The target was argininosuccinate lyase from Acidobacteriota, possibly a single domain of it: MRSIIKMALMALLTAGIFYLPGVTTAEVSAQAAQDFTVVNKTGIEIYALYVSPNTSDDWGDDILGADTLANNDELDIVFDRKEKATYWDIRIEDKDGNYIEWDKFNLRKISKITLFYKNRKPTAVVE

The starting design was a minibinder of 63 residues: PPKKRREDAEPDEDGISARYPPEPTEEDRAHLAERDRRRALRALGLLPPKNPGARAPRSARQQ

A model of the two together, with the target as the first chain:
Amino acid sequence: MRSIIKMALMALLTAGIFYLPGVTTAEVSAQAAQDFTVVNKTGIEIYALYVSPNTSDDWGDDILGADTLANNDELDIVFDRKEKATYWDIRIEDKDGNYIEWDKFNLRKISKITLFYKNRKPTAVVE
Amino acid sequence: PPKKRREDAEPDEDGISARYPPEPTEEDRAHLAERDRRRALRALGLLPPKNPGARAPRSARQQ
């Protein structure tokens, strides 16, 4: 009877199950609390995207560089881990320089912002 | 560009205010011209590295 092989196989299967990634997610997923996904549902191709603290009087630099954010596309926004600001503002621009602004996103609570624009009314849905 | 501080928009149920500003000003047109100039130079690889704060990472791996 070869019972030693059966016990070895059961031990390996048990140990393999306990090595699943869920145990270390805190270290693997260490991100700034303000990190979020922006989703463009405005019907506008976004040529410039600004994300700036609510306390700042300047939008800063466009984070798209030479890229655009097409309608129905999304983009992950990653913050420096030292960043501490809670409330953030968003500005988007189209090709012709028309712009829409939203104020006071609580990025400590929000992980996804979906931007809409319909009948000259901008809205946002947060998750 | 500088923010145009306006406290007049009614916040929604999540406390978020949104606005579609009036006709572009001369300052807005100057901003657009500078934005487009920088975008063209960046597409040609002639500008220094961007601000790292609010980065826009793509889903692809960085190498």
């Amino acid at each position: 009877m070869r019972s030693i092989i059966k016990m070895a196989l059961m031990a390996l299967l048990t140990a393999g199950i306990f090595y699943l990634p869920g145990v270390t997610t805190a270290e693997v997923s260490a991100q700034a609390a303000q990190d979020f996904t922006v989703v463009n549902k405005t019907g506008i191709e976004i040529y410039a995207l600004y994300v700036s603290p609510n306390t700042s009087d300047d939008w800063g630099d466009d984070i798209l560089g030479a890229d655009t954010l097409a309608n129905n596309d999304e983009l992950d926004i990653v913050f420096d881990r030292k960043e501490k600001a809670t409330y953030w503002d968003i500005r988007i621009e189209d090709k012709d320089g028309n712009y829409i602004e939203w104020d006071k996103f609580n990025l400590r609570k929000i992980s996804k912002i979906t931007l809409f624009y319909k009948n000259r009314k901008p809205t946002a849905v947060v998750e | 560009p500088p923010k145009k501080r306006r406290e007049d928009a009614e916040p929604d149920e999540d406390g978020i205010s949104a606005r579609y500003p009036p006709e572009p000003t001369e300052e807005d047109r100057a901003h657009l011209a500078e934005r487009d100039r920088r975008r063209a130079l960046r597409a040609l690889g002639l500008l220094p590295p961007k601000n790292p704060g609010a980065r826009a990472p793509r889903s692809a791996r960085q190498q």

The site combined strands bearing aromatic side chains with loops rich in aspartate. The binder's N-terminal loop lay along target Ser56 to Trp59, and a short binder strand paired with target Glu101 and Asp103. Its helix faced the region around target Tyr50 and Glu93, while its tail reached target Leu75 to Val78. Every structure and outcome here was computed, with designs judged by their predicted interfaces and never by an assay. Each design was made from the best so far, the incumbent, and compared with it.

We began in the binder's helix with p.His31Ala, which was predicted to destabilize the complex. The histidine had hydrogen-bonded to target Tyr50 and Glu93, which a methyl side chain cannot do. Losing those bonds was a plausible cause, although the variant could not be placed with confidence.

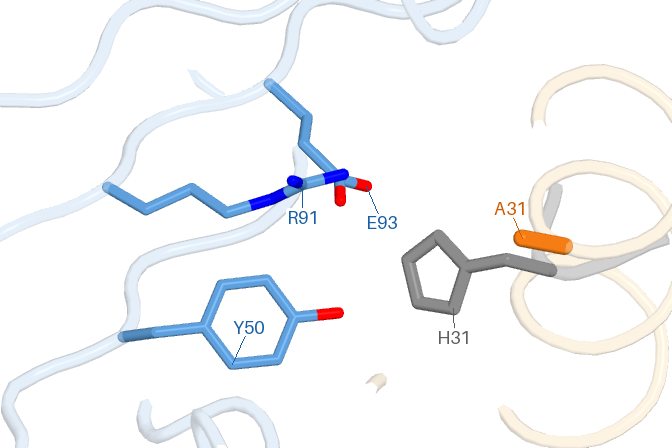
Binder p.His31Ala beside target Tyr50, Arg91 and Glu93, with the old side chain gray, the new one orange and target residues blue. Here and below, any dashes link polar atoms that lie close in one sampled model; the text counts only contacts that most of the models share.

In the binder's first strand, p.Arg19Ser left predicted stability about the same. Serine gave up the salt bridges to target Glu101 and Asp103 but kept the backbone hydrogen bond with Glu101, suggesting that those exposed charge pairs added little overall. The incumbent stayed.

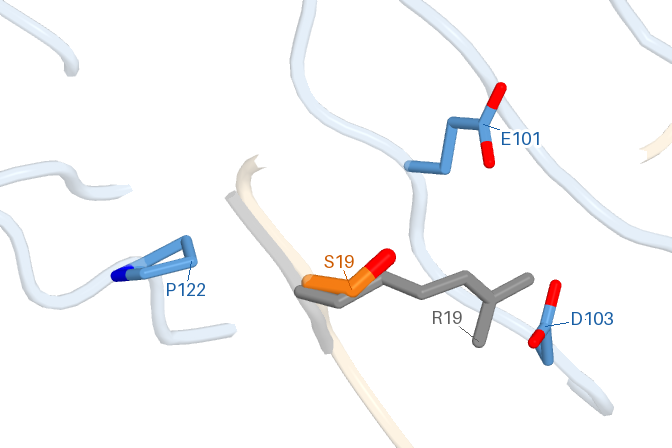
Binder p.Arg19Ser with target Glu101, Asp103 and Pro122.

Pairing p.Lys3Ser in the N-terminal loop with p.Arg35Trp in the helix was predicted to destabilize the complex greatly. The lysine had formed a salt bridge with target Asp89 and hydrogen bonds to Ser52, Pro53 and Ser56. The arginine had bridged to target Glu93. Two positive charges thus vanished from an acidic surface, but no reliable pose emerged, and neither substitution could be blamed alone.

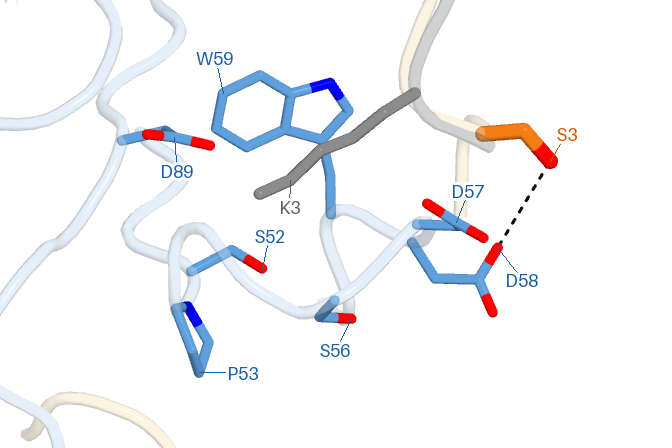
Binder p.Lys3Ser among target Ser52, Pro53, Ser56 to Trp59 and Asp89.

Further along the helix, p.Arg39Ile destabilized the modelled complex. Arginine had hydrogen-bonded to the backbone of target Tyr47, Gly65, Ala66 and Asp67, and paired with Asp62. An isoleucine side chain has neither the reach nor the donors for that job, which probably mattered, though the new pose was uncertain.

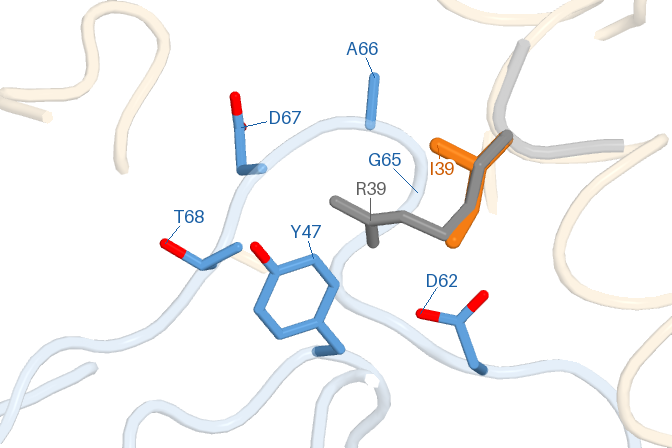
Binder p.Arg39Ile with target Tyr47, Asp62 and Gly65 to Thr68.

Near the binder's C-terminus, p.Ala60Thr was predicted to stabilize the complex. Alanine had made no consistent contact, whereas threonine formed a backbone hydrogen bond with target Asp76 and rested against Val78. Binder Arg58 also paired with that valine's backbone, although binder Arg39 lost its salt bridge to target Asp62. Threonine's preference for extended conformations may have helped this second strand settle. The design became the incumbent.

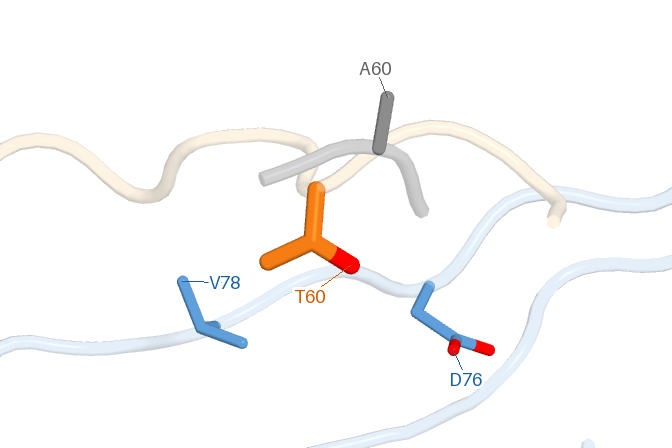
Binder p.Ala60Thr by target Asp76 and Val78, with the old binder laid onto the new pose.

Next came p.Arg19Gln in the first strand with p.Leu32Ala in the helix, and the prediction was a destabilized complex. Glutamine kept only the backbone bond to target Glu101, while alanine merely grazed target Asp96 and Gly97, where leucine had packed. Because serine had shed the same salt bridges harmlessly, the missing leucine was the likelier cause, but it was never tested alone.

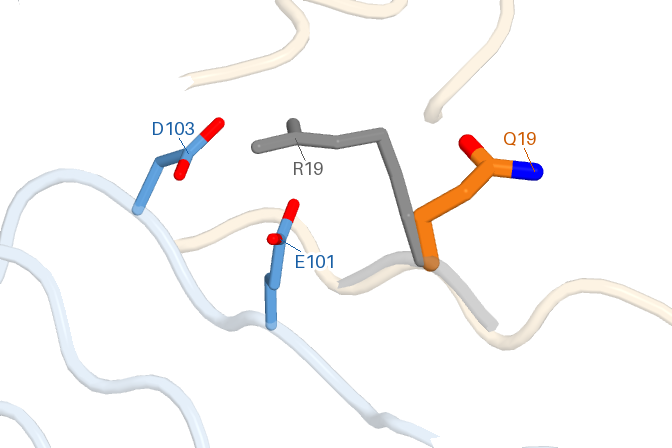
Binder p.Arg19Gln facing target Glu101 and Asp103.

In the loop after the helix, p.Asn51His was expected to destabilize the complex. Asparagine had only brushed target Asp61, and histidine found no lasting partner, so local contacts explained little. The effect may have been indirect, since binder Pro57 and Arg58 lost their contacts with target Phe79 and Val78, respectively.

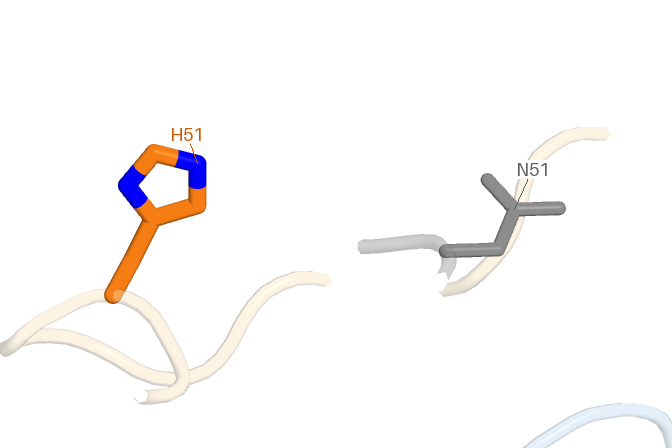
Binder p.Asn51His, with the old binder laid onto the new pose and no target residue near enough to draw.

Back in the first strand, p.Ala18Asp brought a large predicted destabilization. The alanine had nestled against target Trp102 and Pro122. The variant had no dependable pose, but a carboxylate in that nonpolar spot would presumably have paid heavily for shedding its water.

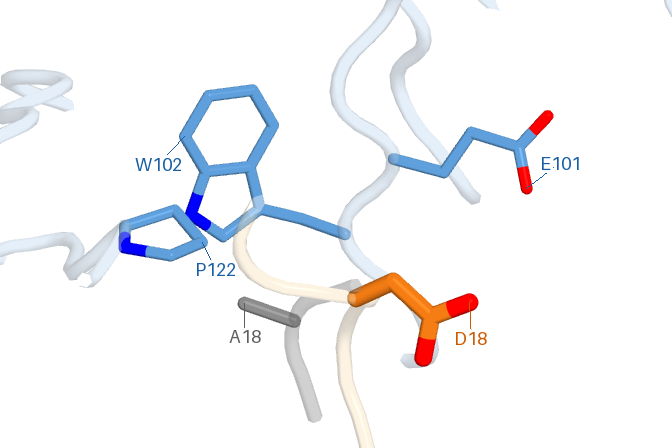
Binder p.Ala18Asp by target Glu101, Trp102 and Pro122, with the variant laid onto the earlier design's pose.

One residue along, p.Arg19His was predicted to stabilize the complex greatly. Histidine kept the backbone bond to target Glu101 and replaced the salt bridges with a hydrogen bond to target Asp103. Binder Ile16, Tyr20 and Pro21 gained packing on target Val126, Lys121 and Ile100, respectively, as the proline left target Tyr99. Since serine had brought no gain, removing arginine seemed insufficient, and the ring may have seated the whole segment better. This became the incumbent, retaining binder Thr60.

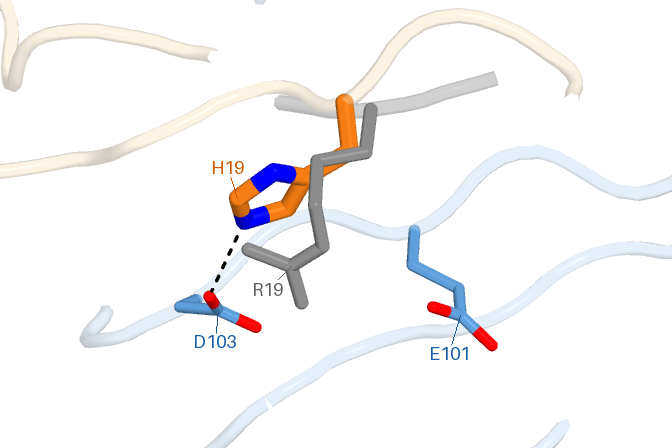
Binder p.Arg19His opposite target Glu101 and Asp103.

With p.Arg5Tyr in the N-terminal loop, the computed complex was strongly destabilized. Arginine had formed salt bridges with target Asp57 and Asp89 and hydrogen bonds to the backbone of Asn54 and Ser56. Tyrosine held no steady contact, suggesting that this acidic patch needed a flexible, positively charged donor.

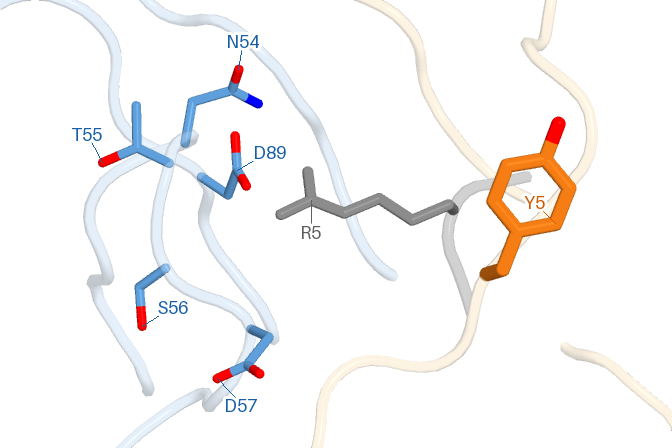
Binder p.Arg5Tyr near target Asn54 to Asp57 and Asp89.

Just beyond the first strand, p.Pro21Gln was predicted to destabilize the complex severely. Proline had packed against target Ile100 and Tyr117, whereas glutamine lay against target Tyr99 and bonded to its backbone. The binder also lost packing on target Val126 and Lys121. Apparently the new bond, even with a salt bridge from binder Arg6 to target Glu101, could not repay that loss.

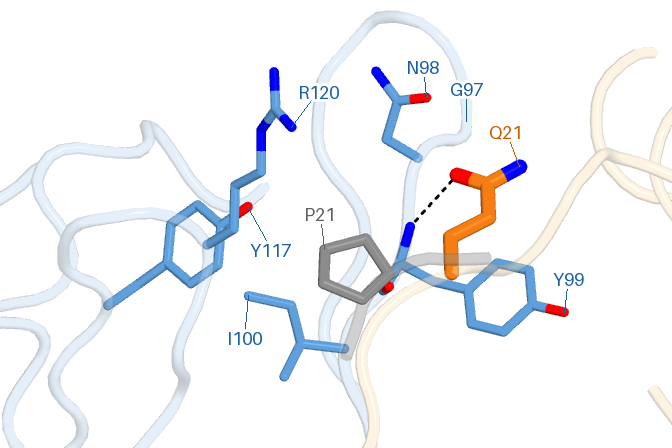
Binder p.Pro21Gln with target Gly97 to Ile100, Tyr117 and Arg120.

At the N-terminus, p.Pro2Leu sharply destabilized the predicted complex. Proline had only skimmed target Asp57 to Trp59, and leucine actually packed against Asp58, so the local contacts did not explain the result. Proline's rigidity may have organized the loop. Distant contacts with target Ile100, Arg120 and Val126 were also lost.

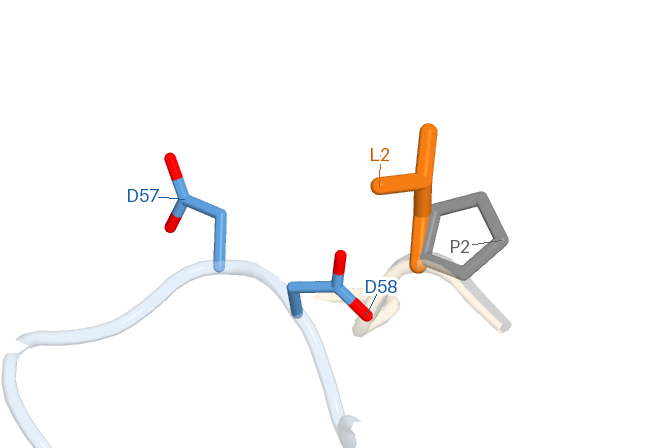
Binder p.Pro2Leu alongside target Asp57 and Asp58.

One design altered both binder strands, through p.Ser17Tyr and p.Thr60Asp, and a large destabilization was predicted. Tyrosine preserved the backbone bond to target Asp103 and added packing there. Aspartate lost the bond to target Asp76, perhaps because like charges repelled, although the two substitutions were not separated.

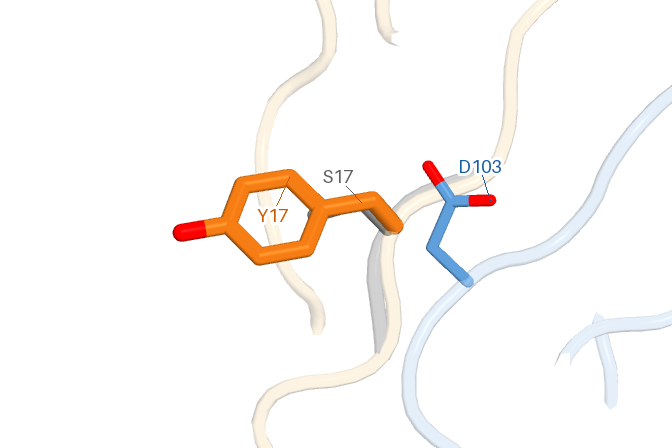
Binder p.Ser17Tyr next to target Asp103.

In the helix, p.Asp28Glu was computed to destabilize the complex greatly. Aspartate had rested against target Tyr99, and glutamate offered the same charge on a longer arm. The fit may have been too tight for that, but without a trustworthy pose the cause remained open.

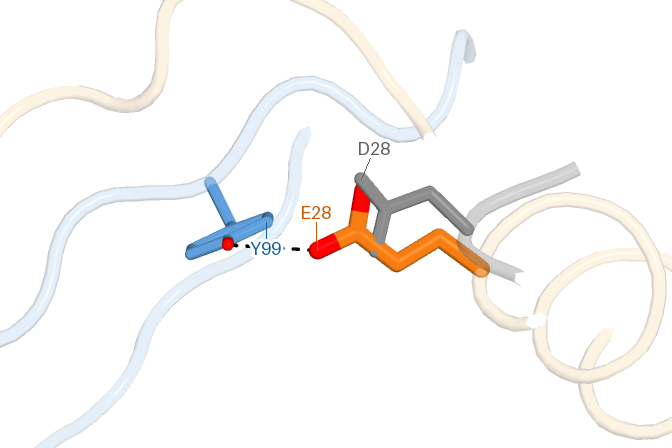
Binder p.Asp28Glu beside target Tyr99.

Together, p.Pro21Tyr after the first strand and p.Ser59Arg in the second were predicted to destabilize the complex. Tyrosine exchanged proline's contacts with target Ile100 and Tyr117 for Tyr99 and Glu101. Arginine formed a salt bridge with target Asp67, whereas serine had touched Leu75. Either could have been responsible, though the shift at binder position 21 resembled that seen with glutamine.

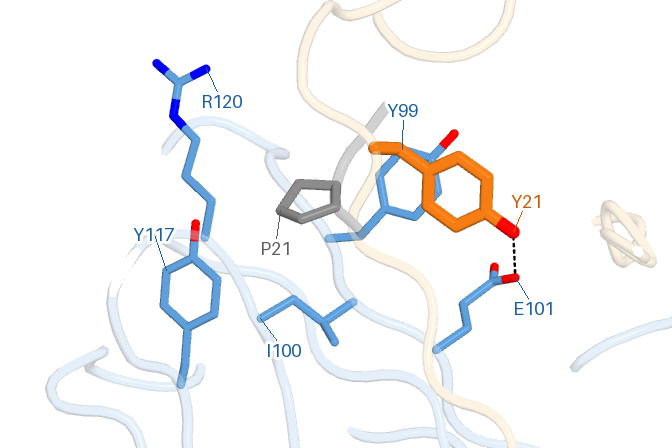
Binder p.Pro21Tyr among target Tyr99 to Glu101, Tyr117 and Arg120.

Combining p.Gly53Ser in the loop after the helix with p.Ser59Ala in the second strand stabilized the modelled complex. Binder Ser53, like the glycine before it, had no regular partner. Alanine kept the contact with target Leu75 and added Ile63, plausibly suiting those nonpolar neighbours better than serine had. Binder Arg55 also gained packing on target Pro53 and a salt bridge with Glu83. The credit could not be divided, and both substitutions entered the incumbent.

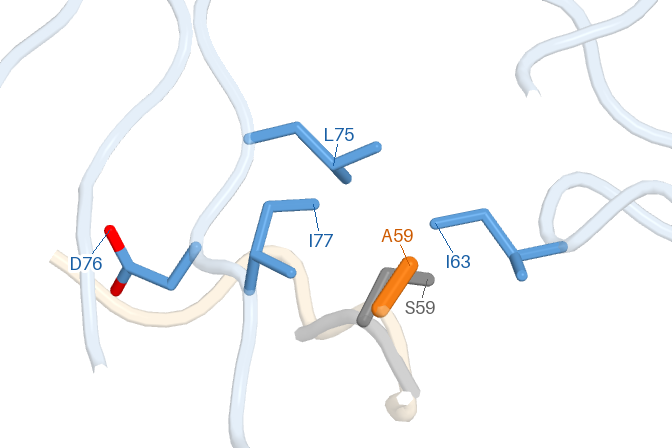
Binder p.Ser59Ala with target Ile63, Leu75, Asp76 and Ile77.

For p.Arg35Leu in the helix, the prediction was a strongly destabilized complex. Arginine had paired with target Glu93 and hydrogen-bonded to the backbone of Asp94 and Lys95, while leucine scarcely reached the surface. Binder Arg39 also lost its bonds to target Ala66 and Asp67. This suggested that binder Arg35 helped hold the helix in place, consistent with the earlier design that put tryptophan there.

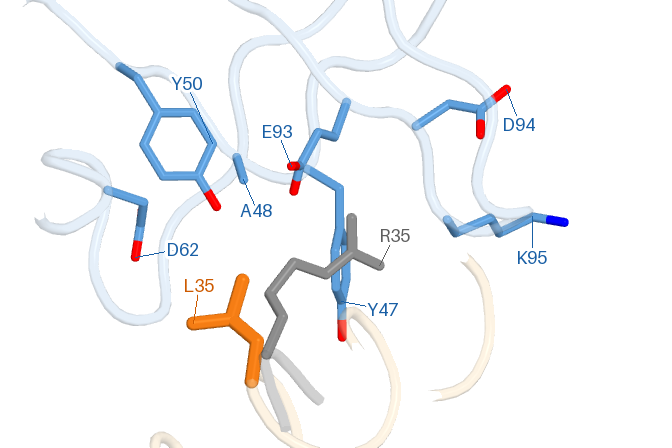
Binder p.Arg35Leu near target Tyr47, Ala48, Tyr50, Asp62 and Glu93 to Lys95.

The best design overall carried p.Arg19His, p.Gly53Ser, p.Ser59Ala and p.Ala60Thr, and its confidently modelled complex was predicted to be far more stable than the starting one: PPKKRREDAEPDEDGISAHYPPEPTEEDRAHLAERDRRRALRALGLLPPKNPSARAPRATRQQ

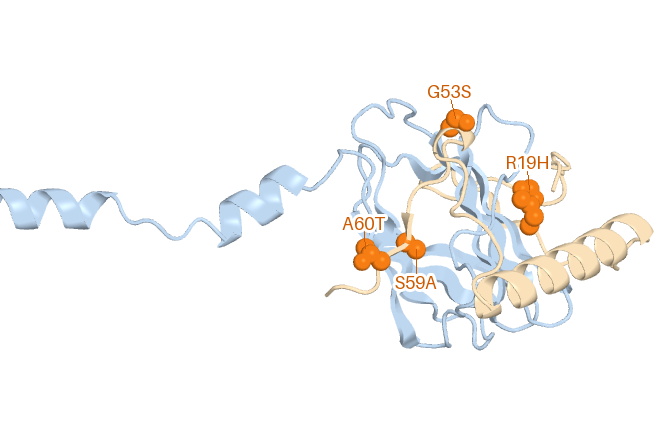
The whole final complex, with the target pale blue, the binder pale orange and side chains that differ from the start as orange spheres.

So what did this target want? On its acidic surfaces, the predictions favored positive charges and hydrogen-bond donors. Binder Lys3 and Arg5 served the patch around target Asp57 and Asp89, binder His31 and Arg35 met target Glu93, and binder Arg39 reached the target backbone around Gly65.

They also favored two stretches of backbone pairing. Along target Glu101 to Asp103, the preferred binder had a small, nonpolar Ala18, a hydrogen-bonding His19 and a closely packed Pro21. Along target Asp76 to Val78, it had a strand-friendly Thr60 beside a small Ala59, the latter tested only together with Ser53.

The predictions argued against replacing the binder's polar anchors with nonpolar or aromatic side chains, putting an acid at position 18, lengthening Asp28, or giving up Pro2 or Pro21. With less certainty, they also disfavored trimming binder Leu32 or placing an acid at position 60. An added contact was no guarantee of a predicted gain, especially when existing packing was lost along the way.